Researcher: Start with the surface. What does the binder cover on this target?

Modeller: The target is regulatory protein zeste from the aphid Macrosiphum euphorbiae, possibly one domain of it. The binder, a nanobody, covers a patch where helix surfaces carrying acidic and nonpolar side chains run into a loop containing proline and glycine. Every structure and every effect discussed here is computed by a prediction model; none has been confirmed by experiment.

Researcher: These are the two chains, each numbered sequentially from its first residue.
Target sequence: MSCEKRKKSQSVTNDQKTAMVDFLNNHSDLLKGKHSATFTKHIAAKQWQELTDLLNSIPGPIKYWKAWRRVRTNKLKFILKRIFMIDEIGNDDI
Starting nanobody sequence: EVQLQASGGGLVQPGGSLRLSCAASGIISSIASMSWYRQAPGKQREVVATISNDGTTNYQDSVEGRFTISRDMAKNTVYLQMNSLKPEDTAVYFCNARGSRPPYKLYWGQGTQVTVSS

In silico complex, binder last:
Amino acid sequence: MSCEKRKKSQSVTNDQKTAMVDFLNNHSDLLKGKHSATFTKHIAAKQWQELTDLLNSIPGPIKYWKAWRRVRTNKLKFILKRIFMIDEIGNDDI
Amino acid sequence: EVQLQASGGGLVQPGGSLRLSCAASGIISSIASMSWYRQAPGKQREVVATISNDGTTNYQDSVEGRFTISRDMAKNTVYLQMNSLKPEDTAVYFCNARGSRPPYKLYWGQGTQVTVSS
Repeated sequence: MSCEKRKKSQSVTNDQKTAMVDFLNNHSDLLKGKHSATFTKHIAAKQWQELTDLLNSIPGPIKYWKAWRRVRTNKLKFILKRIFMIDEIGNDDI
Repeated sequence: EVQLQASGGGLVQPGGSLRLSCAASGIISSIASMSWYRQAPGKQREVVATISNDGTTNYQDSVEGRFTISRDMAKNTVYLQMNSLKPEDTAVYFCNARGSRPPYKLYWGQGTQVTVSS
């Protein structure tokens, strides 16, 4: 063994978490996860791409958009519910 | 507002090298980091390398050890030195800058094509 493992899973950084919360504050329809006439599946996908590009530009782990969506759901759910005073976070299947 | 001008793309054989340049202008003090992204046909755009104002760099796993991001602070220009190029590196490469304060705006340059083919 002695071969140092140079590739290891990094934890999401506080800067990445802060950027996600800030982005969602300005894109609240992603929080709800509910599509409508004005918030379509295609608009949601574009906003996830924009958020993913933003988060990957910040030092920390680089993740695919679905993995960032899981971070929202798994790591930030209760913080986001408290900050935005909502009852539930959407679980969209884009 | 920030404007980005990318250049340096081209056609190269596998194993070859290219150097991309991205010059930034406008309100440079508002930028926290500059990055290179790439988009291959039919694929999602992905980050390749990032350099922060403090000089910290970050690389996608598939390019680490082959690509080097660097910055000339006097010219407000970021470079991507791409060595040991592979066909899978073929993509349109985009220069990007990230703002330093909420809402953390991203600024994009126009793409420059990199093609790695024999």

Modeller: In the starting model, three binder framework residues gather around the target's D53: Y37 hydrogen-bonds to its backbone, R45 forms a salt bridge with it, and W108 packs against it. Binder V47 packs on target N56 and I62. From CDR2, binder N58 hydrogen-bonds to the backbone of target G60. CDR3 supplies the rest: R98 packs on target L54 and I58 and hydrogen-bonds to S57, Y104 packs on A19, D22 and L54, and L106 packs on D53 and L54. This is the first working design.

Researcher: Take L106 in CDR3, mutated from L to Y at position 106. Is that favourable or unfavourable for binding?

Modeller: Unfavourable, and the predicted loss is large, so the working design stays as it is. L106 packs on the target's D53 and L54. With Y106 the model no longer settles on a trustworthy placement, so no replacement contacts can be read. Y is larger and more polar than L, which probably suits this spot less well.

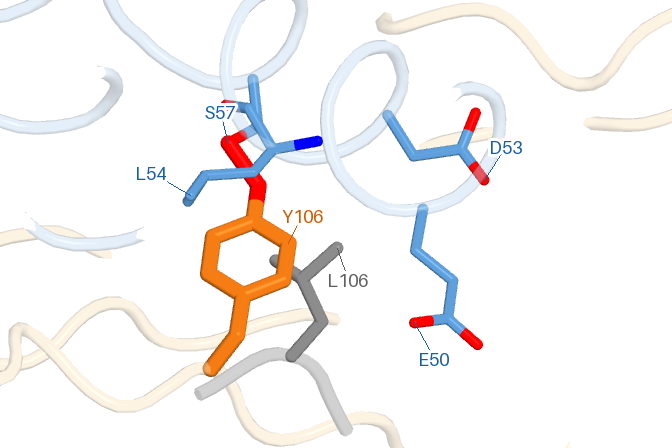
Close-up of L to Y at position 106, with the old side chain in gray, the new one in orange and target residues E50, D53, L54 and S57 in blue. In every panel, a dashed line is a polar contact in that particular model; the text follows the consensus of the predictions, so the two can differ.

Researcher: Next is CDR2, N to H at position 58. Does this mutation tend to improve or spoil binding to the target?

Modeller: It is predicted to spoil it, by a clear margin, and N58 is retained. The N58 side chain hydrogen-bonds to the backbone of the target's G60. The H58 variant gives no dependable docking, so that bond can't be counted on. H replaces a compact amide with a bulkier ring, a likely reason for the trouble.

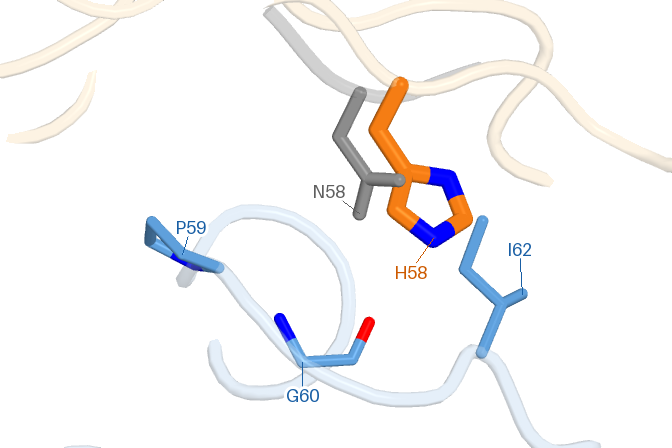
Close-up of N to H at position 58, with target residues P59, G60 and I62.

Researcher: Claim: the neighbouring CDR2 variant, Y to H at position 59, is a better binder than the working design. Agree or disagree?

Modeller: Disagree; it is predicted to bind worse, and Y59 stays. In the working design Y59 only grazes the target's I62, and the H59 variant has no reliable pose to compare. H is smaller and more polar than Y, but so slight a contact doesn't really explain the drop.

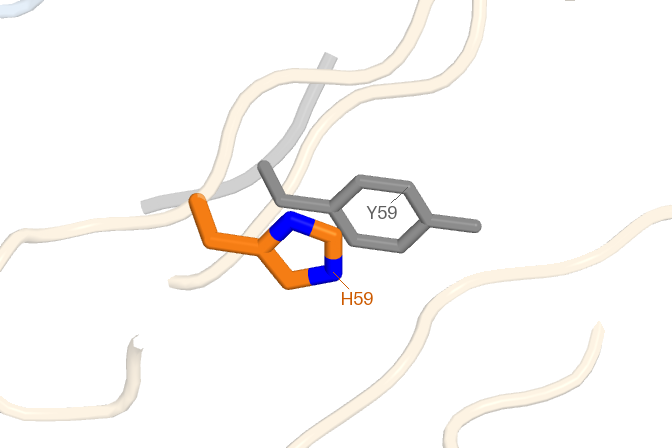
Close-up of Y to H at position 59; no target residue is close enough to be drawn.

Researcher: Back to position 106, now L to W. I'm tempted to drop it from the panel. Would that mean missing a better binder?

Modeller: No, drop it; predicted binding falls a long way, and L106 remains. L106 rests on the target's D53 and L54, and the model can't place the W106 variant with any confidence. W is nonpolar over most of its surface but much larger than L, so excess bulk is the likely problem.

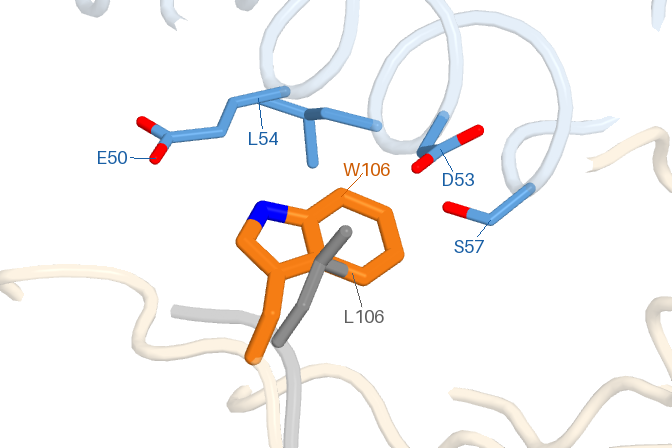
Close-up of L to W at position 106, the variant laid onto the earlier design's pose, with target residues E50, D53, L54 and S57.

Researcher: In CDR2, is S to Y at position 52 favourable or unfavourable?

Modeller: Unfavourable, with a large predicted loss; the working design is unchanged. S52 makes only marginal contact with the target's P59. Once Y52 is in place, the predicted complex loses its definition. A large ring where a small side chain sat probably crowds the loop.

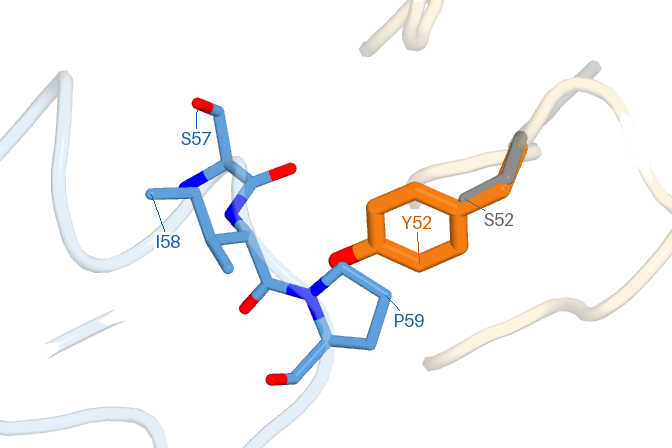
Close-up of S to Y at position 52, the variant laid onto the earlier design's pose, with target residues S57, I58 and P59.

Researcher: Position 106 once more, this time L to S. Does going smaller tend to improve or spoil binding?

Modeller: It is expected to spoil it, again heavily, so L106 is kept. The contact at stake is the same packing on target D53 and L54, and the S106 variant yields no pose worth reading. S is small and polar, so it likely can't replace the nonpolar surface L offers. Y, W and S together point to a side chain of about L's size and character.

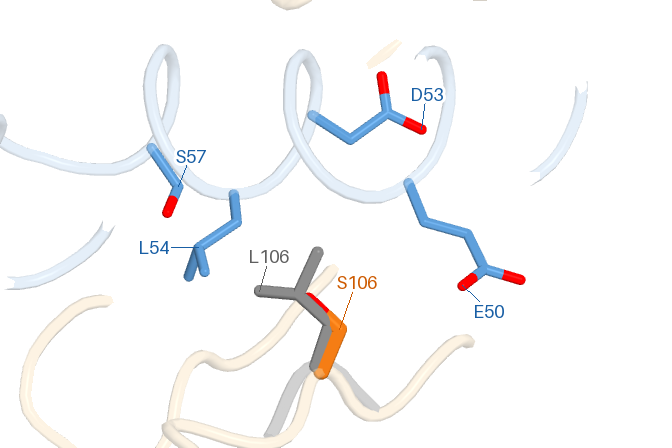
Close-up of L to S at position 106, the variant laid onto the earlier design's pose, with target residues E50, D53, L54 and S57.

Researcher: Claim: S to R at position 33, in CDR1, gives a better binder than the working design. Agree or disagree?

Modeller: Disagree; it is predicted to bind far worse, and S33 stays. S33 sits close to the target's S57 with only a light touch. The R33 variant leaves the model without a convincing arrangement. R is long and charged, and either feature could be what this close spot rejects.

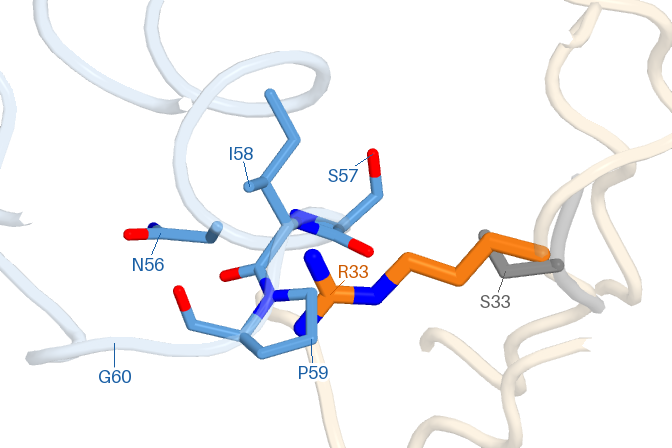
Close-up of S to R at position 33, the variant laid onto the earlier design's pose, with target residues N56, S57, I58, P59 and G60.

Researcher: I'm tempted to drop K to A at position 105, in CDR3. Would I miss a better binder?

Modeller: No, drop it; predicted binding declines, and K105 is kept. K105 has no steady contact with the target to lose, yet the A105 variant can't be docked confidently. The contacts don't explain this one.

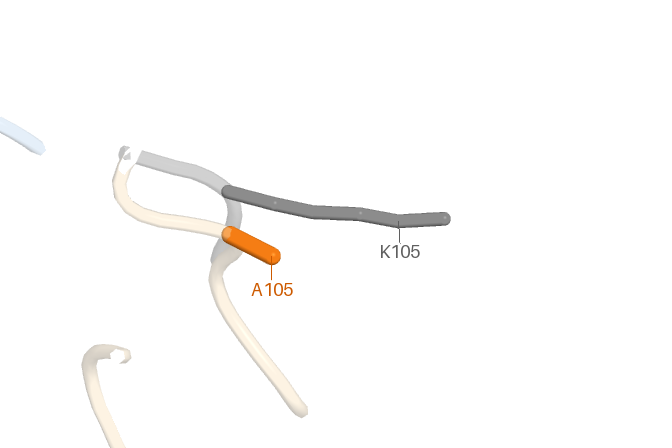
Close-up of K to A at position 105; no target residue is close enough to be drawn.

Researcher: Position 33 again, S to A. Favourable or unfavourable?

Modeller: Neither; it looks neutral in the predictions, and the working design keeps S33. A33 brushes the target's S57 just as S33 does. The two side chains are close in size, so the hydroxyl of S33 probably contributes little here.

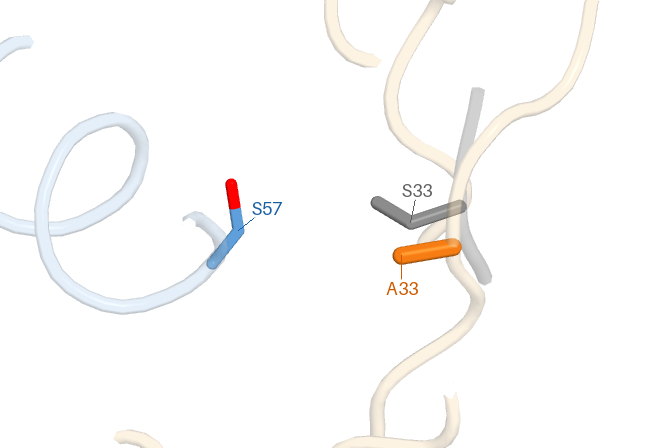
Close-up of S to A at position 33, with target residue S57.

Researcher: What about S to E at the same position, 33? Does it tend to improve or spoil binding?

Modeller: It is predicted to spoil it, by a large margin, so S33 remains. The light contact with target S57 gives way to a model with no settled interface. E is bigger than S and negatively charged. Since the positively charged R33 variant also does badly, the sign of the charge is unlikely to be the whole story.

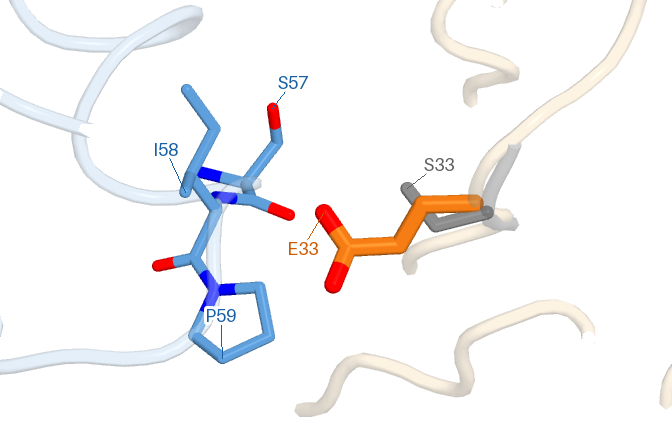
Close-up of S to E at position 33, the variant laid onto the earlier design's pose, with target residues S57, I58 and P59.

Researcher: Claim: R to M at position 98, in CDR3, makes a better binder than the working design. Agree or disagree?

Modeller: Disagree; the variant is predicted to bind worse, and R98 stays. R98 packs on the target's L54 and I58 and also hydrogen-bonds to S57. The M98 variant has no pose firm enough to show what survives. M could still offer nonpolar packing, but its side chain can't supply R's hydrogen bonding, which may account for the loss.

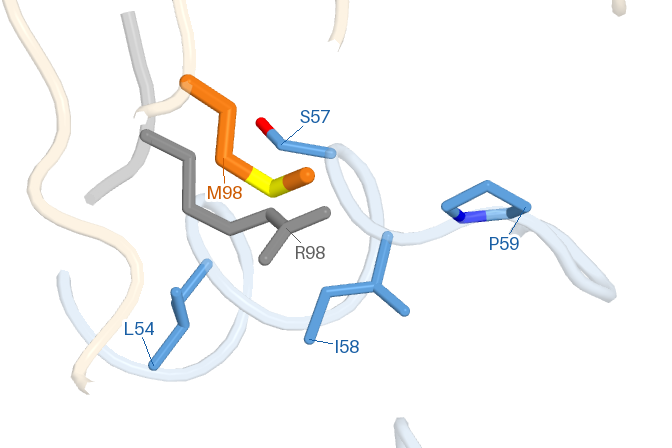
Close-up of R to M at position 98, with target residues L54, S57, I58 and P59.

Researcher: I'm tempted to drop N to D at position 58. Would that mean missing a better binder?

Modeller: No, drop it; predicted binding drops sharply, and N58 is kept. The working design relies on the N58 side chain for a hydrogen bond to the backbone of target G60, and the D58 variant gives no clear docked structure. N and D are nearly the same size, so the added negative charge and the loss of the amide are the likely culprits.

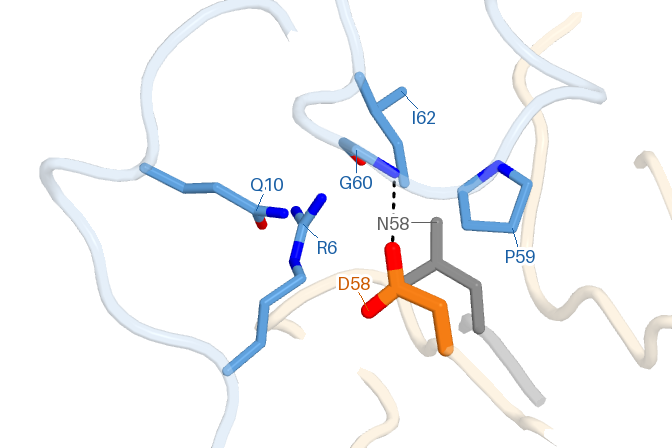
Close-up of N to D at position 58, with target residues R6, Q10, P59, G60 and I62.

Researcher: And S to I at position 33: favourable or unfavourable?

Modeller: Unfavourable, with another large predicted loss; S33 stays. Its slight touch on the target's S57 is replaced by an uncertain pose. I carries no charge, so charge can't be the common fault of R, E and I. All three are larger than S, while the small A33 is tolerated, so size is the simplest inference.

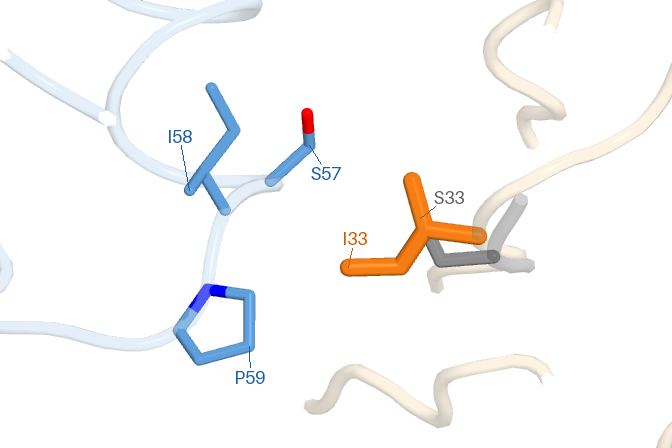
Close-up of S to I at position 33, the variant laid onto the earlier design's pose, with target residues S57, I58 and P59.

Researcher: Now Y to L at position 104, in CDR3. Does this tend to improve or spoil binding?

Modeller: It is predicted to improve it, clearly, and the L104 variant becomes the working design. Y104 packs on the target's A19, D22 and L54. L104 keeps the packing on A19 and L54, while its backbone, not its side chain, gains a hydrogen bond to D22. A smaller, wholly nonpolar side chain probably suits A19 and L54 better.

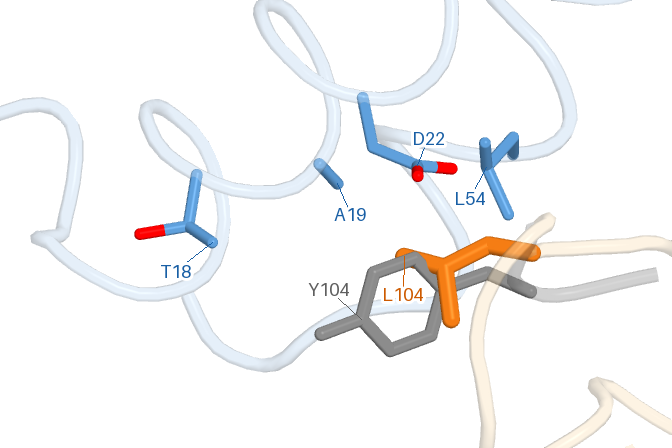
Close-up of Y to L at position 104, with target residues T18, A19, D22 and L54.

Researcher: Claim: P to N at position 102, also in CDR3, gives a better binder than this working design. Agree or disagree?

Modeller: Disagree; it is predicted to bind worse, so P102 is retained. P102 lies only at the edge of the target's D22, and N102 makes no steady contact at all. Nearby, L104 loses its backbone hydrogen bond to D22 and packs on that residue instead, while binder T50 starts packing on target S57. N has no charge with which to attract the acidic D22, so the swap seems to buy nothing there.

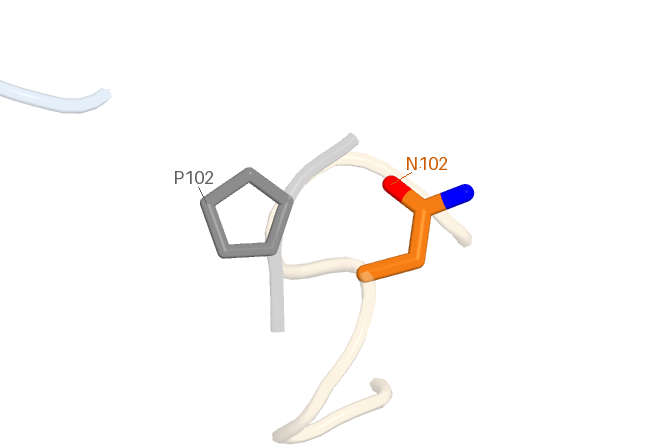
Close-up of P to N at position 102, the old binder laid onto the new pose; no target residue is close enough to be drawn.

Researcher: I'm tempted to drop P to R at position 102 as well. Would that mean missing a better binder?

Modeller: Yes, keep it; it is predicted to bind better, and the R102 variant becomes the working design. Where P102 hardly meets target D22, R102 forms a salt bridge with it and packs on T18. L104 shifts too: it gains packing on target I58 but gives up A19 and its backbone hydrogen bond to D22. Opposite charges meeting at D22 are the likely source of the gain.

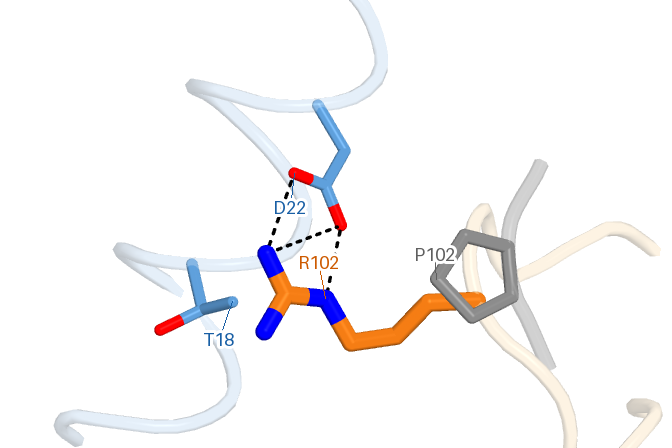
Close-up of P to R at position 102, with target residues T18 and D22.

Researcher: In CDR1, is S to G at position 35 favourable or unfavourable?

Modeller: Favourable, by a clear predicted margin, and G35 joins L104 and R102 in the working design. S35 only skims the target's S57, and G35 has no steady contact of its own. The change shows up at binder Y37, whose side chain now hydrogen-bonds to the backbone of S57. Removing the S35 side chain may leave Y37 freer to do so.

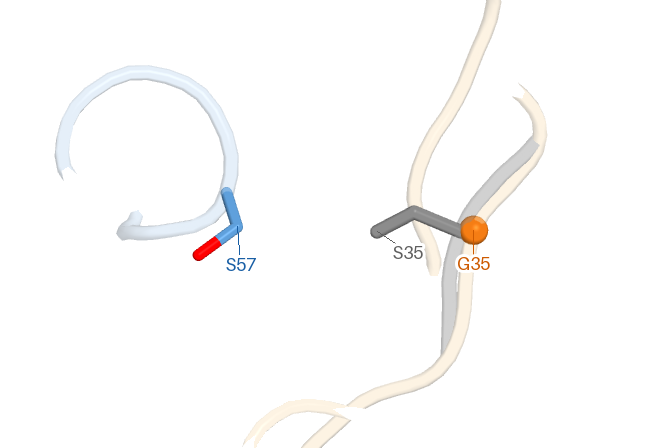
Close-up of S to G at position 35, with target residue S57.

Researcher: Next is P to A at position 103, in CDR3. Does it tend to improve or spoil binding?

Modeller: It is predicted to spoil it, plainly, so P103 stays. P103 itself has only faint contact with the target's D22 and N26, and A103 has none that lasts. The larger changes are elsewhere: the R102 salt bridge to D22, the Y37 hydrogen bond to the S57 backbone and L104's packing on I58 all disappear. S33 gains a hydrogen bond to the S57 backbone and L104 returns to A19, apparently too little to compensate. A is smaller than P and less rigid, which may let CDR3 shift.

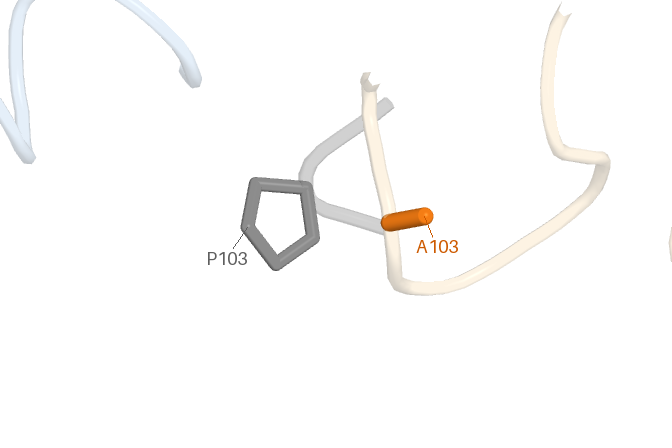
Close-up of P to A at position 103, the old binder laid onto the new pose; no target residue is close enough to be drawn.

Researcher: Claim: T to E at position 50, in CDR2, is a better binder than the working design. Agree or disagree?

Modeller: Disagree; it is predicted to bind far worse, and T50 is kept. T50 lightly touches the target's N56 and S57. E50 packs on S57, and binder Q44 newly packs on target Q49, so the contacts alone would not suggest a loss. One possible cost is a negative charge placed at the interface with no positive partner in the model.

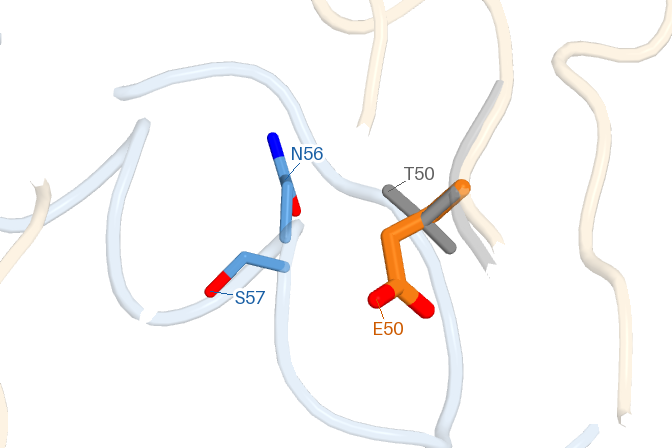
Close-up of T to E at position 50, with target residues N56 and S57.

Researcher: Where does that leave the design?

Modeller: The overall best is the working design carrying Y to L at position 104, P to R at 102 and S to G at 35. It is predicted to bind far better than the starting nanobody, and its modelled interface is confident.
Final nanobody sequence: EVQLQASGGGLVQPGGSLRLSCAASGIISSIASMGWYRQAPGKQREVVATISNDGTTNYQDSVEGRFTISRDMAKNTVYLQMNSLKPEDTAVYFCNARGSRRPLKLYWGQGTQVTVSS

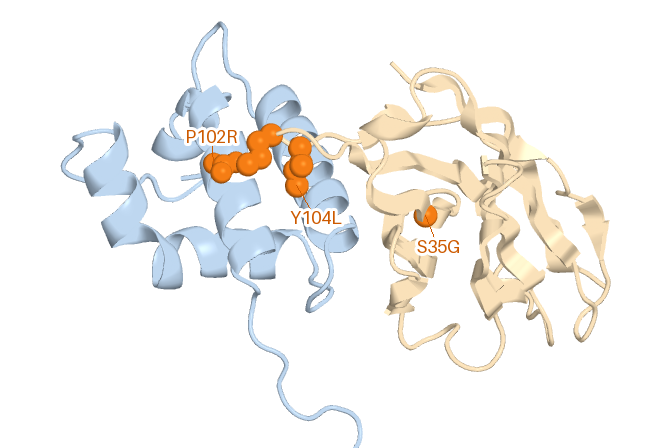
The whole final complex, with the target in pale blue, the binder in pale orange and the side chains that differ from the start as orange spheres.

Researcher: So what does this target want from a binder?

Modeller: The predictions favor matching its acidic residues with positive charge. In the final model, binder R45 pairs with target D53 and R102 with D22; at position 102, R helps where N does not. Between those sites, the target's L54 and I58 favor nonpolar contact. L is preferred to Y at position 104, and at 106 L is preferred to Y, W and S, so a medium-sized nonpolar side chain looks best there.

Hydrogen bonding matters as well. The predictions favor R over M at position 98, beside target S57, and N over both H and D at 58, facing the G60 backbone. Y37, V47 and W108 also carry contacts in the final model, but with no variants at those positions, their importance is inferred from contact alone.

Close to S57, small is safer. Position 33 accepts S or A but not R, E or I, and position 35 gains from G, though that was seen only with L104 and R102 already present. Bulk at 52 and a negative charge at 50 are best avoided. Y59, P103 and K105 are also better left alone, even though they touch the target little or not at all; for Y59 and K105 especially, the contacts don't say why.